Redesigning a minibinder against the flagellar secretion chaperone FliS

The target was FliS from a Clostridiales bacterium: MNAQYQRYQKQSVNALTSGEQLVLLFEQACVNISKSINFIEKNDIFGAHNSIIKTENIFYYLIDNLDLTYPISANLFSLYNFITDRLVQANIKKDAKILYEVQKLTCELRDTWKEAEYLSRNGASK

The starting minibinder was: MEFPEEARFILKSLRYEVIKAFHDDDEEFDKLIKKLSGFSKEDFLKFVEDNFDDDEIERFFKRR

In silico complex, binder last:
Amino acid sequence: MNAQYQRYQKQSVNALTSGEQLVLLFEQACVNISKSINFIEKNDIFGAHNSIIKTENIFYYLIDNLDLTYPISANLFSLYNFITDRLVQANIKKDAKILYEVQKLTCELRDTWKEAEYLSRNGASK
Amino acid sequence: MEFPEEARFILKSLRYEVIKAFHDDDEEFDKLIKKLSGFSKEDFLKFVEDNFDDDEIERFFKRR
């Protein structure tokens, strides 16, 4: 890829709304968890580690940007911390069963924001 | 394998809040988003650059 193409991708990321930013993060977290499960099944320890860490980093970023003065944010803070603790344990144990549990929660988060974004783009509420 | 009941309750409450804010008006939806993601554009771009591969970014925009 050339520098001009990378500049277009940066401009596209900068144009995302806050809702679209959340969808980007959760979609990628779901992908990373799926990759980590596959790497564990192949006994690819480095691949599993890297994919799990990338997932943890997404949730750490979400945690760092919550405004905890709101009750819904405090609840999500607890949920995101639960997810990161499980990811740390999954990585230590290389345990795909834990990753399947985290995947379910992460995909529900993704679906919540994708539904809202879809409705906004299609104008269904108006 | 299931997660604790508390986690499922939090997710249902989130879904309810998102749908309610969306139907109330655009301002309430934007307020909810800001509570959950106070990302600066510059900070978010740097995070994506540091943590996403170009293929991952490209795939996201192709699916929109």

Every structure and every verdict on binding here came from computation, and none was measured.

Trial 1. The starting design received L11W, E17K and F29L. Binder Leu11 had rested against target Leu79, Leu105, Glu108 and Leu109, Glu17 against target Ile72, and Phe29 against target Ala116. Predicted binding was reduced, and the replacements were dropped. Lys17 kept its partner and Leu29 moved to target Leu119, while Trp11 lost target Leu79 and Leu105. The indole may have been too bulky to settle among those leucines.

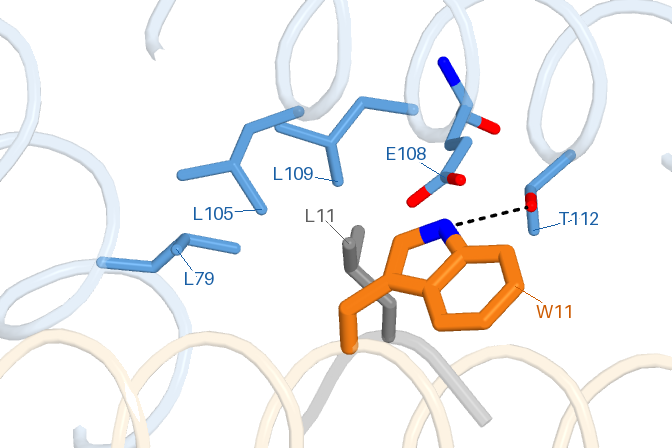
L11W, with the old side chain in gray, the new one in orange, and target Leu79, Leu105, Glu108 and Leu109 in blue. Here and below, any dashes link polar atoms that lie close in one sampled model; the text goes by what most predictions agree on, which may be fewer bonds.

Trial 2. Next came D26R, F39W and F47D. Binder Asp26 had only grazed target Lys126, whereas Phe39 and Phe47 both lay against target Leu25 and Tyr61, among other residues. The modelled interaction got far weaker, so the starting design stayed. No reliable bound arrangement emerged, leaving no contacts to interpret. Putting a carboxylate on a hydrophobic patch was plausibly costly, as was enlarging the neighboring ring.

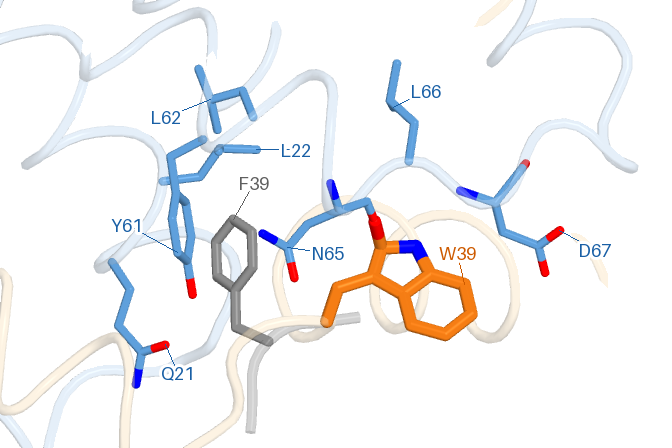
F39W beside target Gln21, Leu22, Tyr61 and Asn65.

Trial 3. L32V, I33A and E58S shortened three binder side chains. Leu32 had touched target Ile72 and Trp113, Ile33 had touched target Ser18 and Trp113, and Glu58 had hydrogen-bonded to target Tyr5. Predicted binding was essentially unchanged, and the set was not kept. Val32 lost steady contact, but Ala33 still reached target Trp113 and Ser58 bonded to target Tyr5 and Gln9. Small losses and gains may have cancelled.

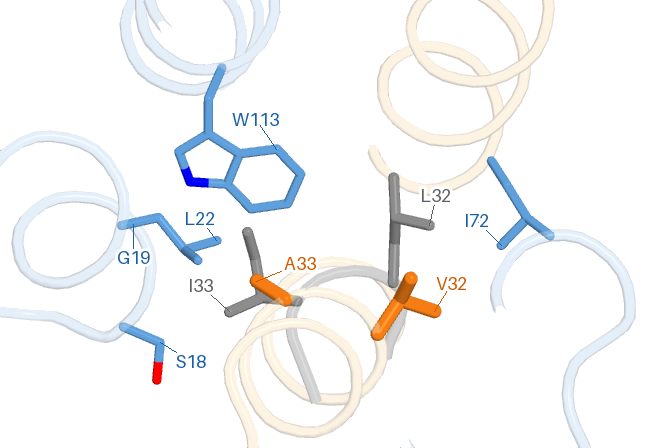
I33A and L32V near target Ser18, Ile72 and Trp113.

Trial 4. E17R was paired with F61Y. Binder Glu17 had leaned on target Ile72, and Phe61 on target Ser12, Val13 and Leu16. The predicted effect was negative, and both were discarded. Arg17 kept the same neighbor, while Tyr61 hydrogen-bonded to the backbone of target Ser12 and left target Val13. Satisfying the new hydroxyl perhaps drew the ring out of its hydrophobic seat.

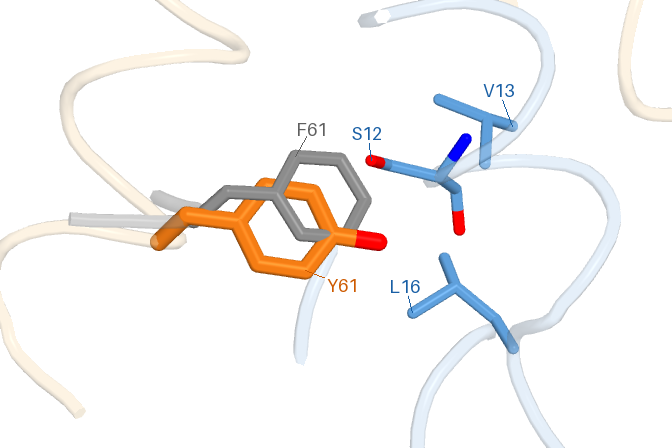
F61Y with target Ser12, Val13 and Leu16.

Trial 5. F29L and K35R altered the binder's second helix. Phe29 had touched target Ala116, while Lys35 lay on target Tyr70 and shared a backbone hydrogen bond with target Asp67. The pair was computed to be highly favorable, giving a new best design so far. Leu29 now met target Leu119 and Ser120, binder Ile33 gained target Ala116, and Arg35 stayed on the tyrosine without the backbone bond. Leucine may have let the helix settle differently, and arginine's flat guanidinium group suits an aromatic face, but neither replacement was tested alone.

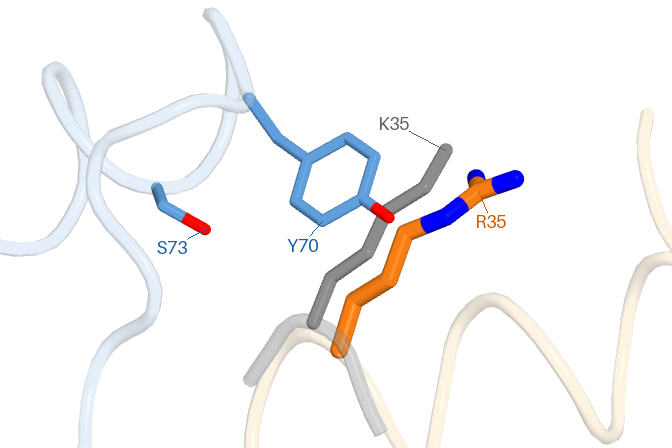
K35R next to target Tyr70 and Ser73.

Trial 6. R35W, S37Y and D53Q were applied to this new design. Binder Arg35 had lain on target Tyr70, Ser37 had touched target Leu22, and Asp53 had formed a salt bridge with target Lys54. The variant was expected to be a weaker binder and was set aside. Trp35 kept its partner, and Tyr37 added target Leu62, Leu66, Tyr80 and Trp113, but neutral Gln53 could not sustain the salt bridge. That loss, or crowding around the new tyrosine, may have outweighed the extra contacts.

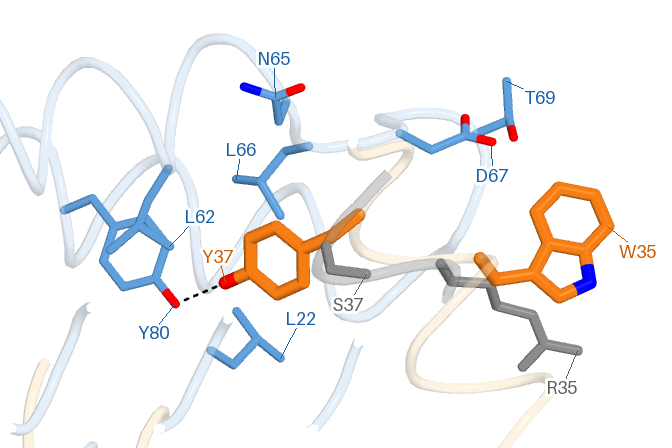
S37Y and R35W among target Leu22, Leu62, Leu66, Asp67 and Tyr80.

Trial 7. This trial combined I10V, L29V and F60I. Binder Ile10 had contacted target Asn75 and Leu79, Leu29 target Leu119 and Ser120, and Phe60 target Leu16, Val23, Leu24 and Glu27. The modelled interaction got weaker, and nothing was carried forward. Both valines kept their predecessors' partners, whereas Ile60 reached only target Leu24. The likeliest cost was losing a ring broad enough to span that patch.

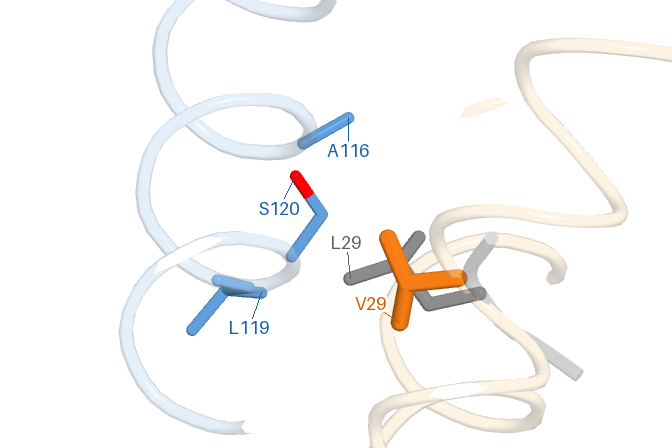
L29V facing target Ala116, Leu119 and Ser120.

Trial 8. F3L, F39M and F60I each replaced a binder phenylalanine. Phe3 had touched target Leu79 and Phe82, Phe39 target Gln21, Leu22, Leu25, Tyr61 and Asn65, and Phe60 the patch around target Val23. The combination was computed to be unfavorable and was dropped. Leu3 lost target Leu79, Met39 lost target Asn65, and Ile60 again held only target Leu24. Thinner coverage at these sites probably added up.

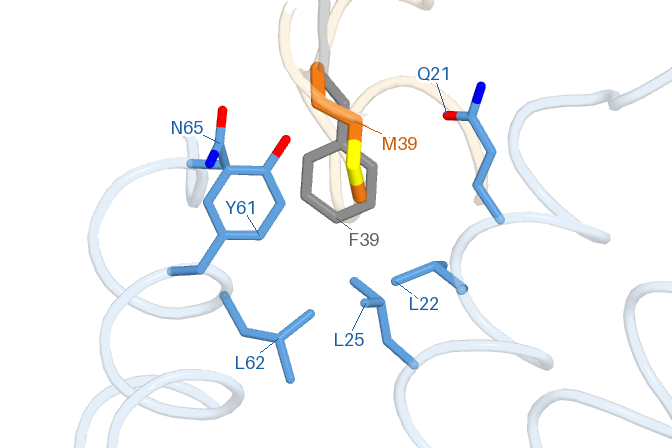
F39M amid target Gln21, Leu22, Leu25, Tyr61 and Asn65.

Trial 9. I10V, F22A and D54E followed. Binder Ile10 had met target Asn75 and Leu79, Phe22 had covered target Leu119 and the C-terminal tail, and Asp54 had hydrogen-bonded to target Gln6 and Gln9. The predicted effect was roughly neutral, so the best design so far stood. Val10 and Glu54 preserved the old contacts, while Ala22 retained only target Leu119. The ring's contacts with the presumably flexible tail seemed to be worth little.

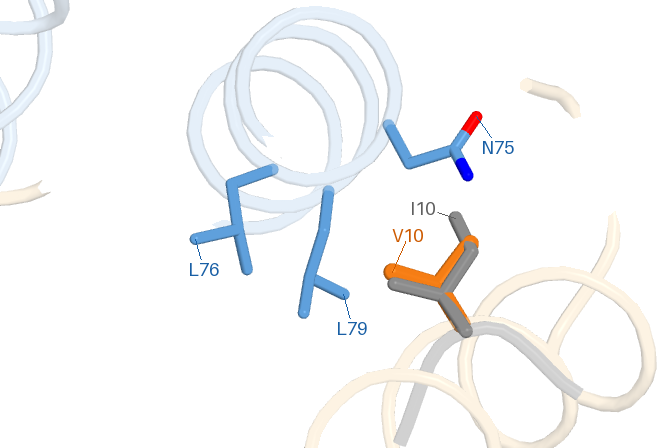
I10V alongside target Asn75, Leu76 and Leu79.

Trial 10. The replacements were F3V, F44W and R64K. Binder Phe3 had touched target Leu79 and Phe82, Phe44 had nestled among target Val13, Gln21, Leu24, Leu25 and Tyr61, and Arg64 had paired with target Glu20. Predicted binding was sharply reduced, and all were rejected. Val3 shifted to target Leu105, and Lys64 lost the salt bridge. Trp44 stayed in the pocket, but binder Val48, Ile57 and Phe60 each lost a contact, suggesting that the larger ring pried its neighbors away.

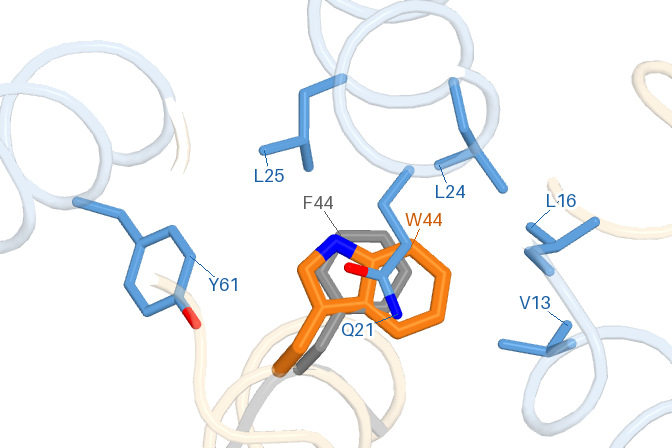
F44W surrounded by target Val13, Leu16, Gln21, Leu24, Leu25 and Tyr61.

Trial 11. F22A and H23D changed the end of the binder's first helix. Phe22 had contacted target Leu119, Gly123, Ser125 and Lys126, and His23 had touched the same lysine. The modelled interaction stayed about as strong, and neither was adopted. Ala22 held only target Leu119, and Asp23 had no lasting partner, again implying that covering the tail mattered little.

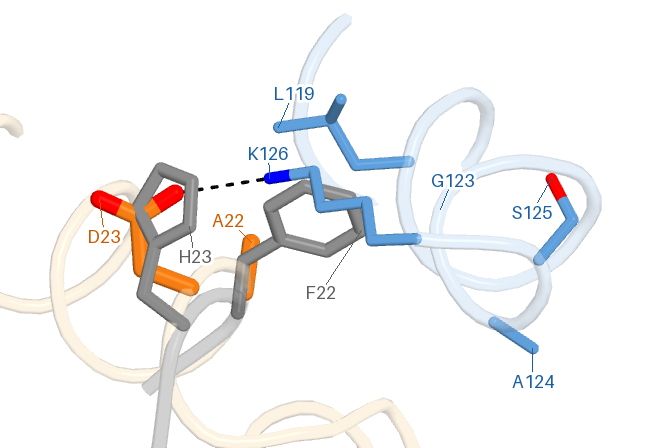
F22A and H23D by target Leu119 and Gly123 through Lys126.

Trial 12. L11Y, F22M and L45E were made together. Binder Leu11 had touched target Leu79, Glu108 and Leu109, Phe22 target Leu119 and the tail, and Leu45 target Lys10 and Val13. The result was expected to be a much weaker binder and was discarded. Tyr11 hydrogen-bonded to target Thr112, but binder positions 3, 10 and 11 all lost target Leu79. Met22 shifted toward target Glu115 and Ala116, and Glu45 kept only target Val13. A displaced first helix and a charge against valine were both plausible causes.

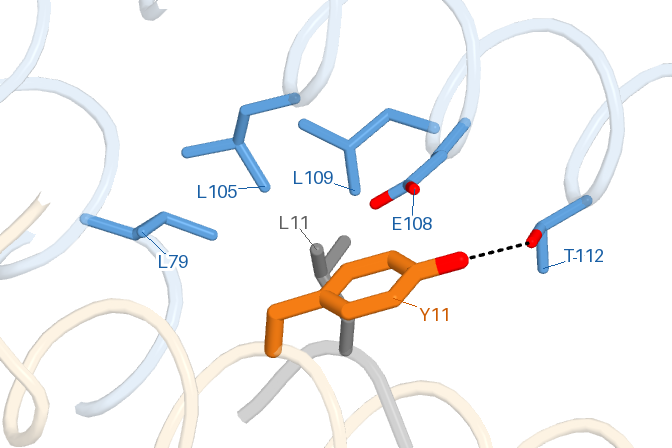
L11Y with target Leu79, Leu105, Glu108, Leu109 and Thr112.

Trial 13. The next set was S37N, D43W and F44T. Binder Ser37 had touched target Leu22, Asp43 had brushed target Tyr61, and Phe44 had filled the pocket lined by target Val13, Leu24 and Leu25. The predicted effect was strongly negative, and the set was abandoned. Contacts at Asn37 and Trp43 changed little. Thr44 hydrogen-bonded to target Gln21 and Tyr61 but no longer reached the aliphatic lining, and polar bonds apparently could not repay the lost burial.

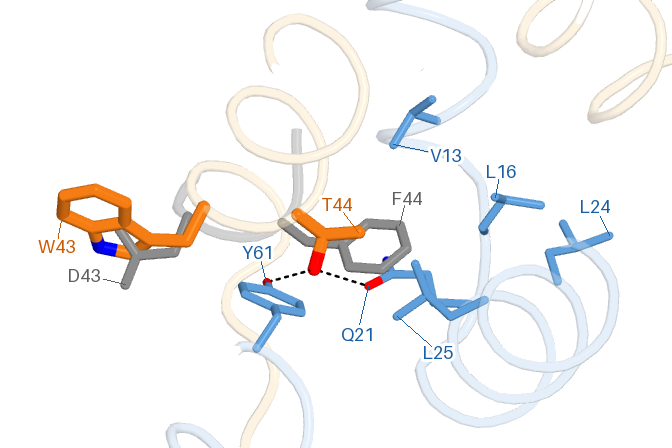
F44T and D43W near target Val13, Gln21, Leu24, Leu25 and Tyr61.

Trial 14. D25F and F52H fell in binder loops. Asp25 had lacked a regular partner, while Phe52 had rested on target Leu24, Leu25 and Gln28. The pair was computed to be very unfavorable and was not retained. Phe25 found no partner either, His52 merely skimmed target Gln28, and binder Asp53 lost its salt bridge to target Lys54. The smaller, more polar imidazole was probably a poor cover for the leucines.

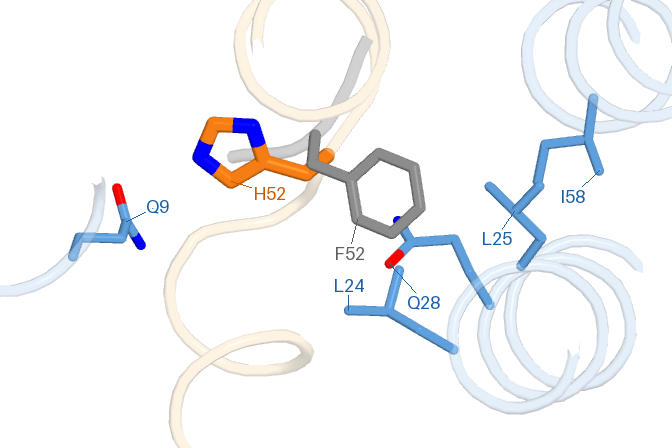
F52H opposite target Leu24, Leu25 and Gln28.

Trial 15. V18A, L36Y and F39L came next. Binder Val18 had touched target Ala116, Leu36 target Ile72, Ser73, Leu76 and Trp113, and Phe39 the site around target Leu22, Leu25 and Tyr61. The modelled interaction got much weaker, leaving the best design so far in place. Ala18 nearly lost contact, Tyr36 gave up target Ser73 and Leu76, and Leu39 engaged only target Asn65. Each site lost hydrophobic packing, so any of them could have contributed.

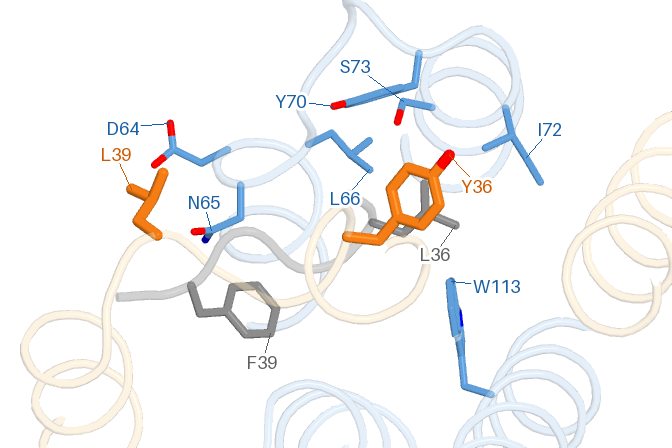
L36Y and F39L beside target Asn65, Ile72, Ser73 and Trp113.

Trial 16. I10V was combined with F22D and E49D. Binder Ile10 had touched target Asn75 and Leu79, Phe22 had covered target Leu119 and the tail, and Glu49 had formed a salt bridge with target Lys10. Predicted binding was improved, and all three entered the best design so far. Val10 kept its partners, Asp22 touched only target Leu119, and Asp49 scarcely reached the lysine. These contacts did not explain the gain, although an acid near target Lys126 might have helped electrostatically.

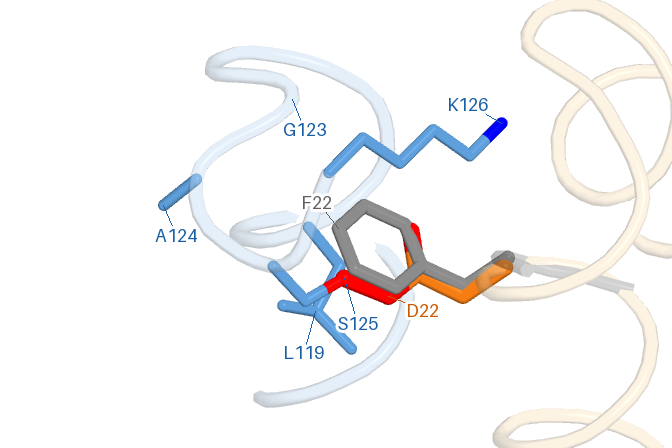
F22D near target Leu119 and Gly123 through Lys126.

Trial 17. The updated design received M1E, D22F and F47Q. Binder Met1 had lain on target Ser78, Leu79 and Phe82, Asp22 on target Leu119, and Phe47 on target Leu25, Asn57, Ile58 and Tyr61. Predicted binding was greatly reduced, and none was kept. Glu1 lost steady contact, Phe22 stayed on the same leucine, and Gln47 retained only target Tyr61. Making two hydrophobic contacts polar was the likely cost, consistent with the earlier trial containing F47D.

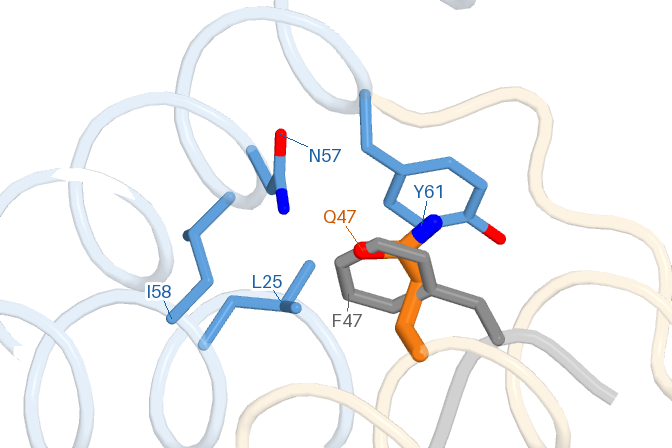
F47Q facing target Leu25, Asn57, Ile58 and Tyr61.

Trial 18. D22Y, S37T and F39L were tried together. Binder Asp22 had touched target Leu119, Ser37 target Leu22, and Phe39 target Gln21, Leu22, Leu25, Tyr61, Leu62 and Asn65. The variant was expected to be a weaker binder and was passed over. Tyr22 added target Gly123 and Thr37 bonded to the backbone of target Ser18, but Leu39 had only a backbone hydrogen bond with target Asn65. Once more, leucine seemed unable to fill the ring's place.

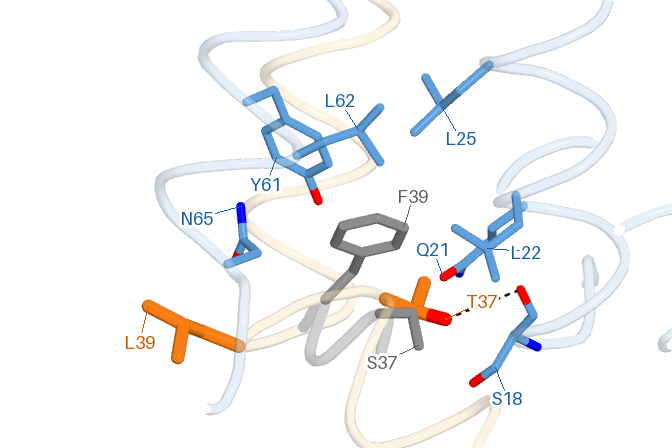
F39L and S37T among target Ser18, Gln21, Leu22, Tyr61 and Asn65.

Trial 19. The replacements were L11I, E27D and K41R. Binder Leu11 had touched target Leu79, Glu108 and Leu109, Glu27 had had no lasting partner, and Lys41 had hydrogen-bonded to the backbone of target Leu16. The predicted effect was positive, and all were carried forward. Ile11 added target Leu105, Asp27 remained unengaged, and Arg41 traded the hydrogen bond for packing against target Asn14. Isoleucine may have fitted the leucine patch more snugly, though its contribution was not isolated.

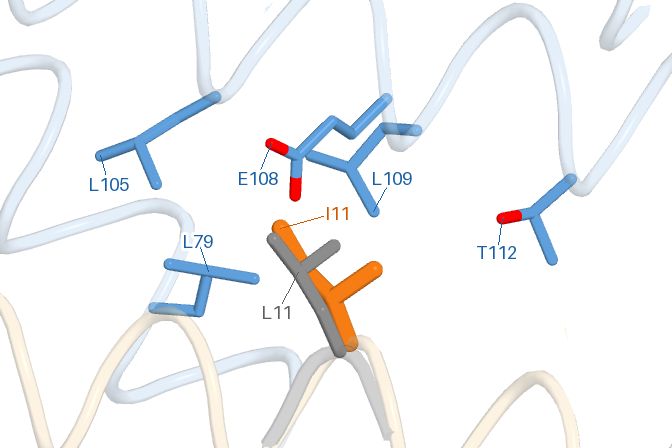
L11I against target Leu79, Leu105, Glu108 and Leu109.

The overall best design came from trial 19 and carried I10V, L11I, F22D, E27D, F29L, K35R, K41R and E49D. Its interface was modelled with confidence, and it was expected to be a much stronger binder than the starting design.

Its sequence was: MEFPEEARFVIKSLRYEVIKADHDDDDELDKLIKRLSGFSREDFLKFVDDNFDDDEIERFFKRR

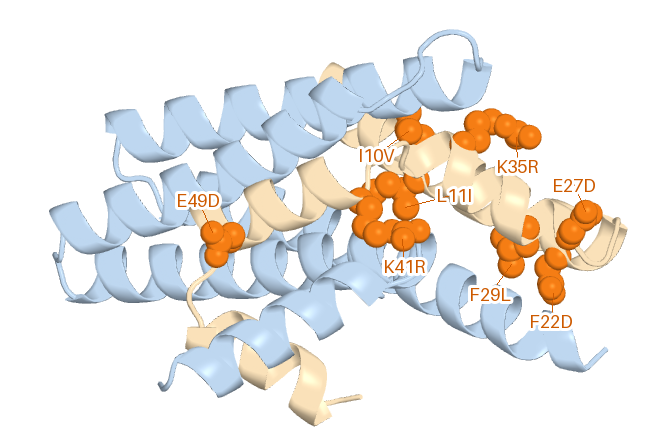
The final complex, with the target in pale blue, the binder in pale orange, and the side chains that differ from the start as orange spheres.

Above all, the predictions favored keeping phenylalanine at binder positions 39, 44, 47 and 52, where the rings surrounded target Leu25 and covered nearby Leu22, Leu24, Ile58 and Tyr61. Binder Phe60 and Phe61 extended that cover toward target Val13, Leu16 and Val23. Every trial that replaced one of these rings, whether with something larger, smaller or more polar, reduced predicted binding, although other replacements always came along.

On the target surface running from Ile72 and Leu79 to Trp113 and Leu119, the predictions favored compact aliphatic side chains: binder Val10, Ile11, Leu29 and Leu36. The best model also placed binder Arg35 on target Tyr70 and kept salt bridges from binder Asp53 to target Lys54 and from binder Arg64 to target Glu20. Binder position 22 needed no ring, and its aspartate paired with target Lys126 in the final model.

The predictions went against designs with aromatic bulk at binder positions 11, 36 or 37, and against those that put polar or charged groups on the hydrophobic sites served by positions 44, 45, 47 and 52. Added hydrogen bonds did not appear to make up for lost hydrophobic fit.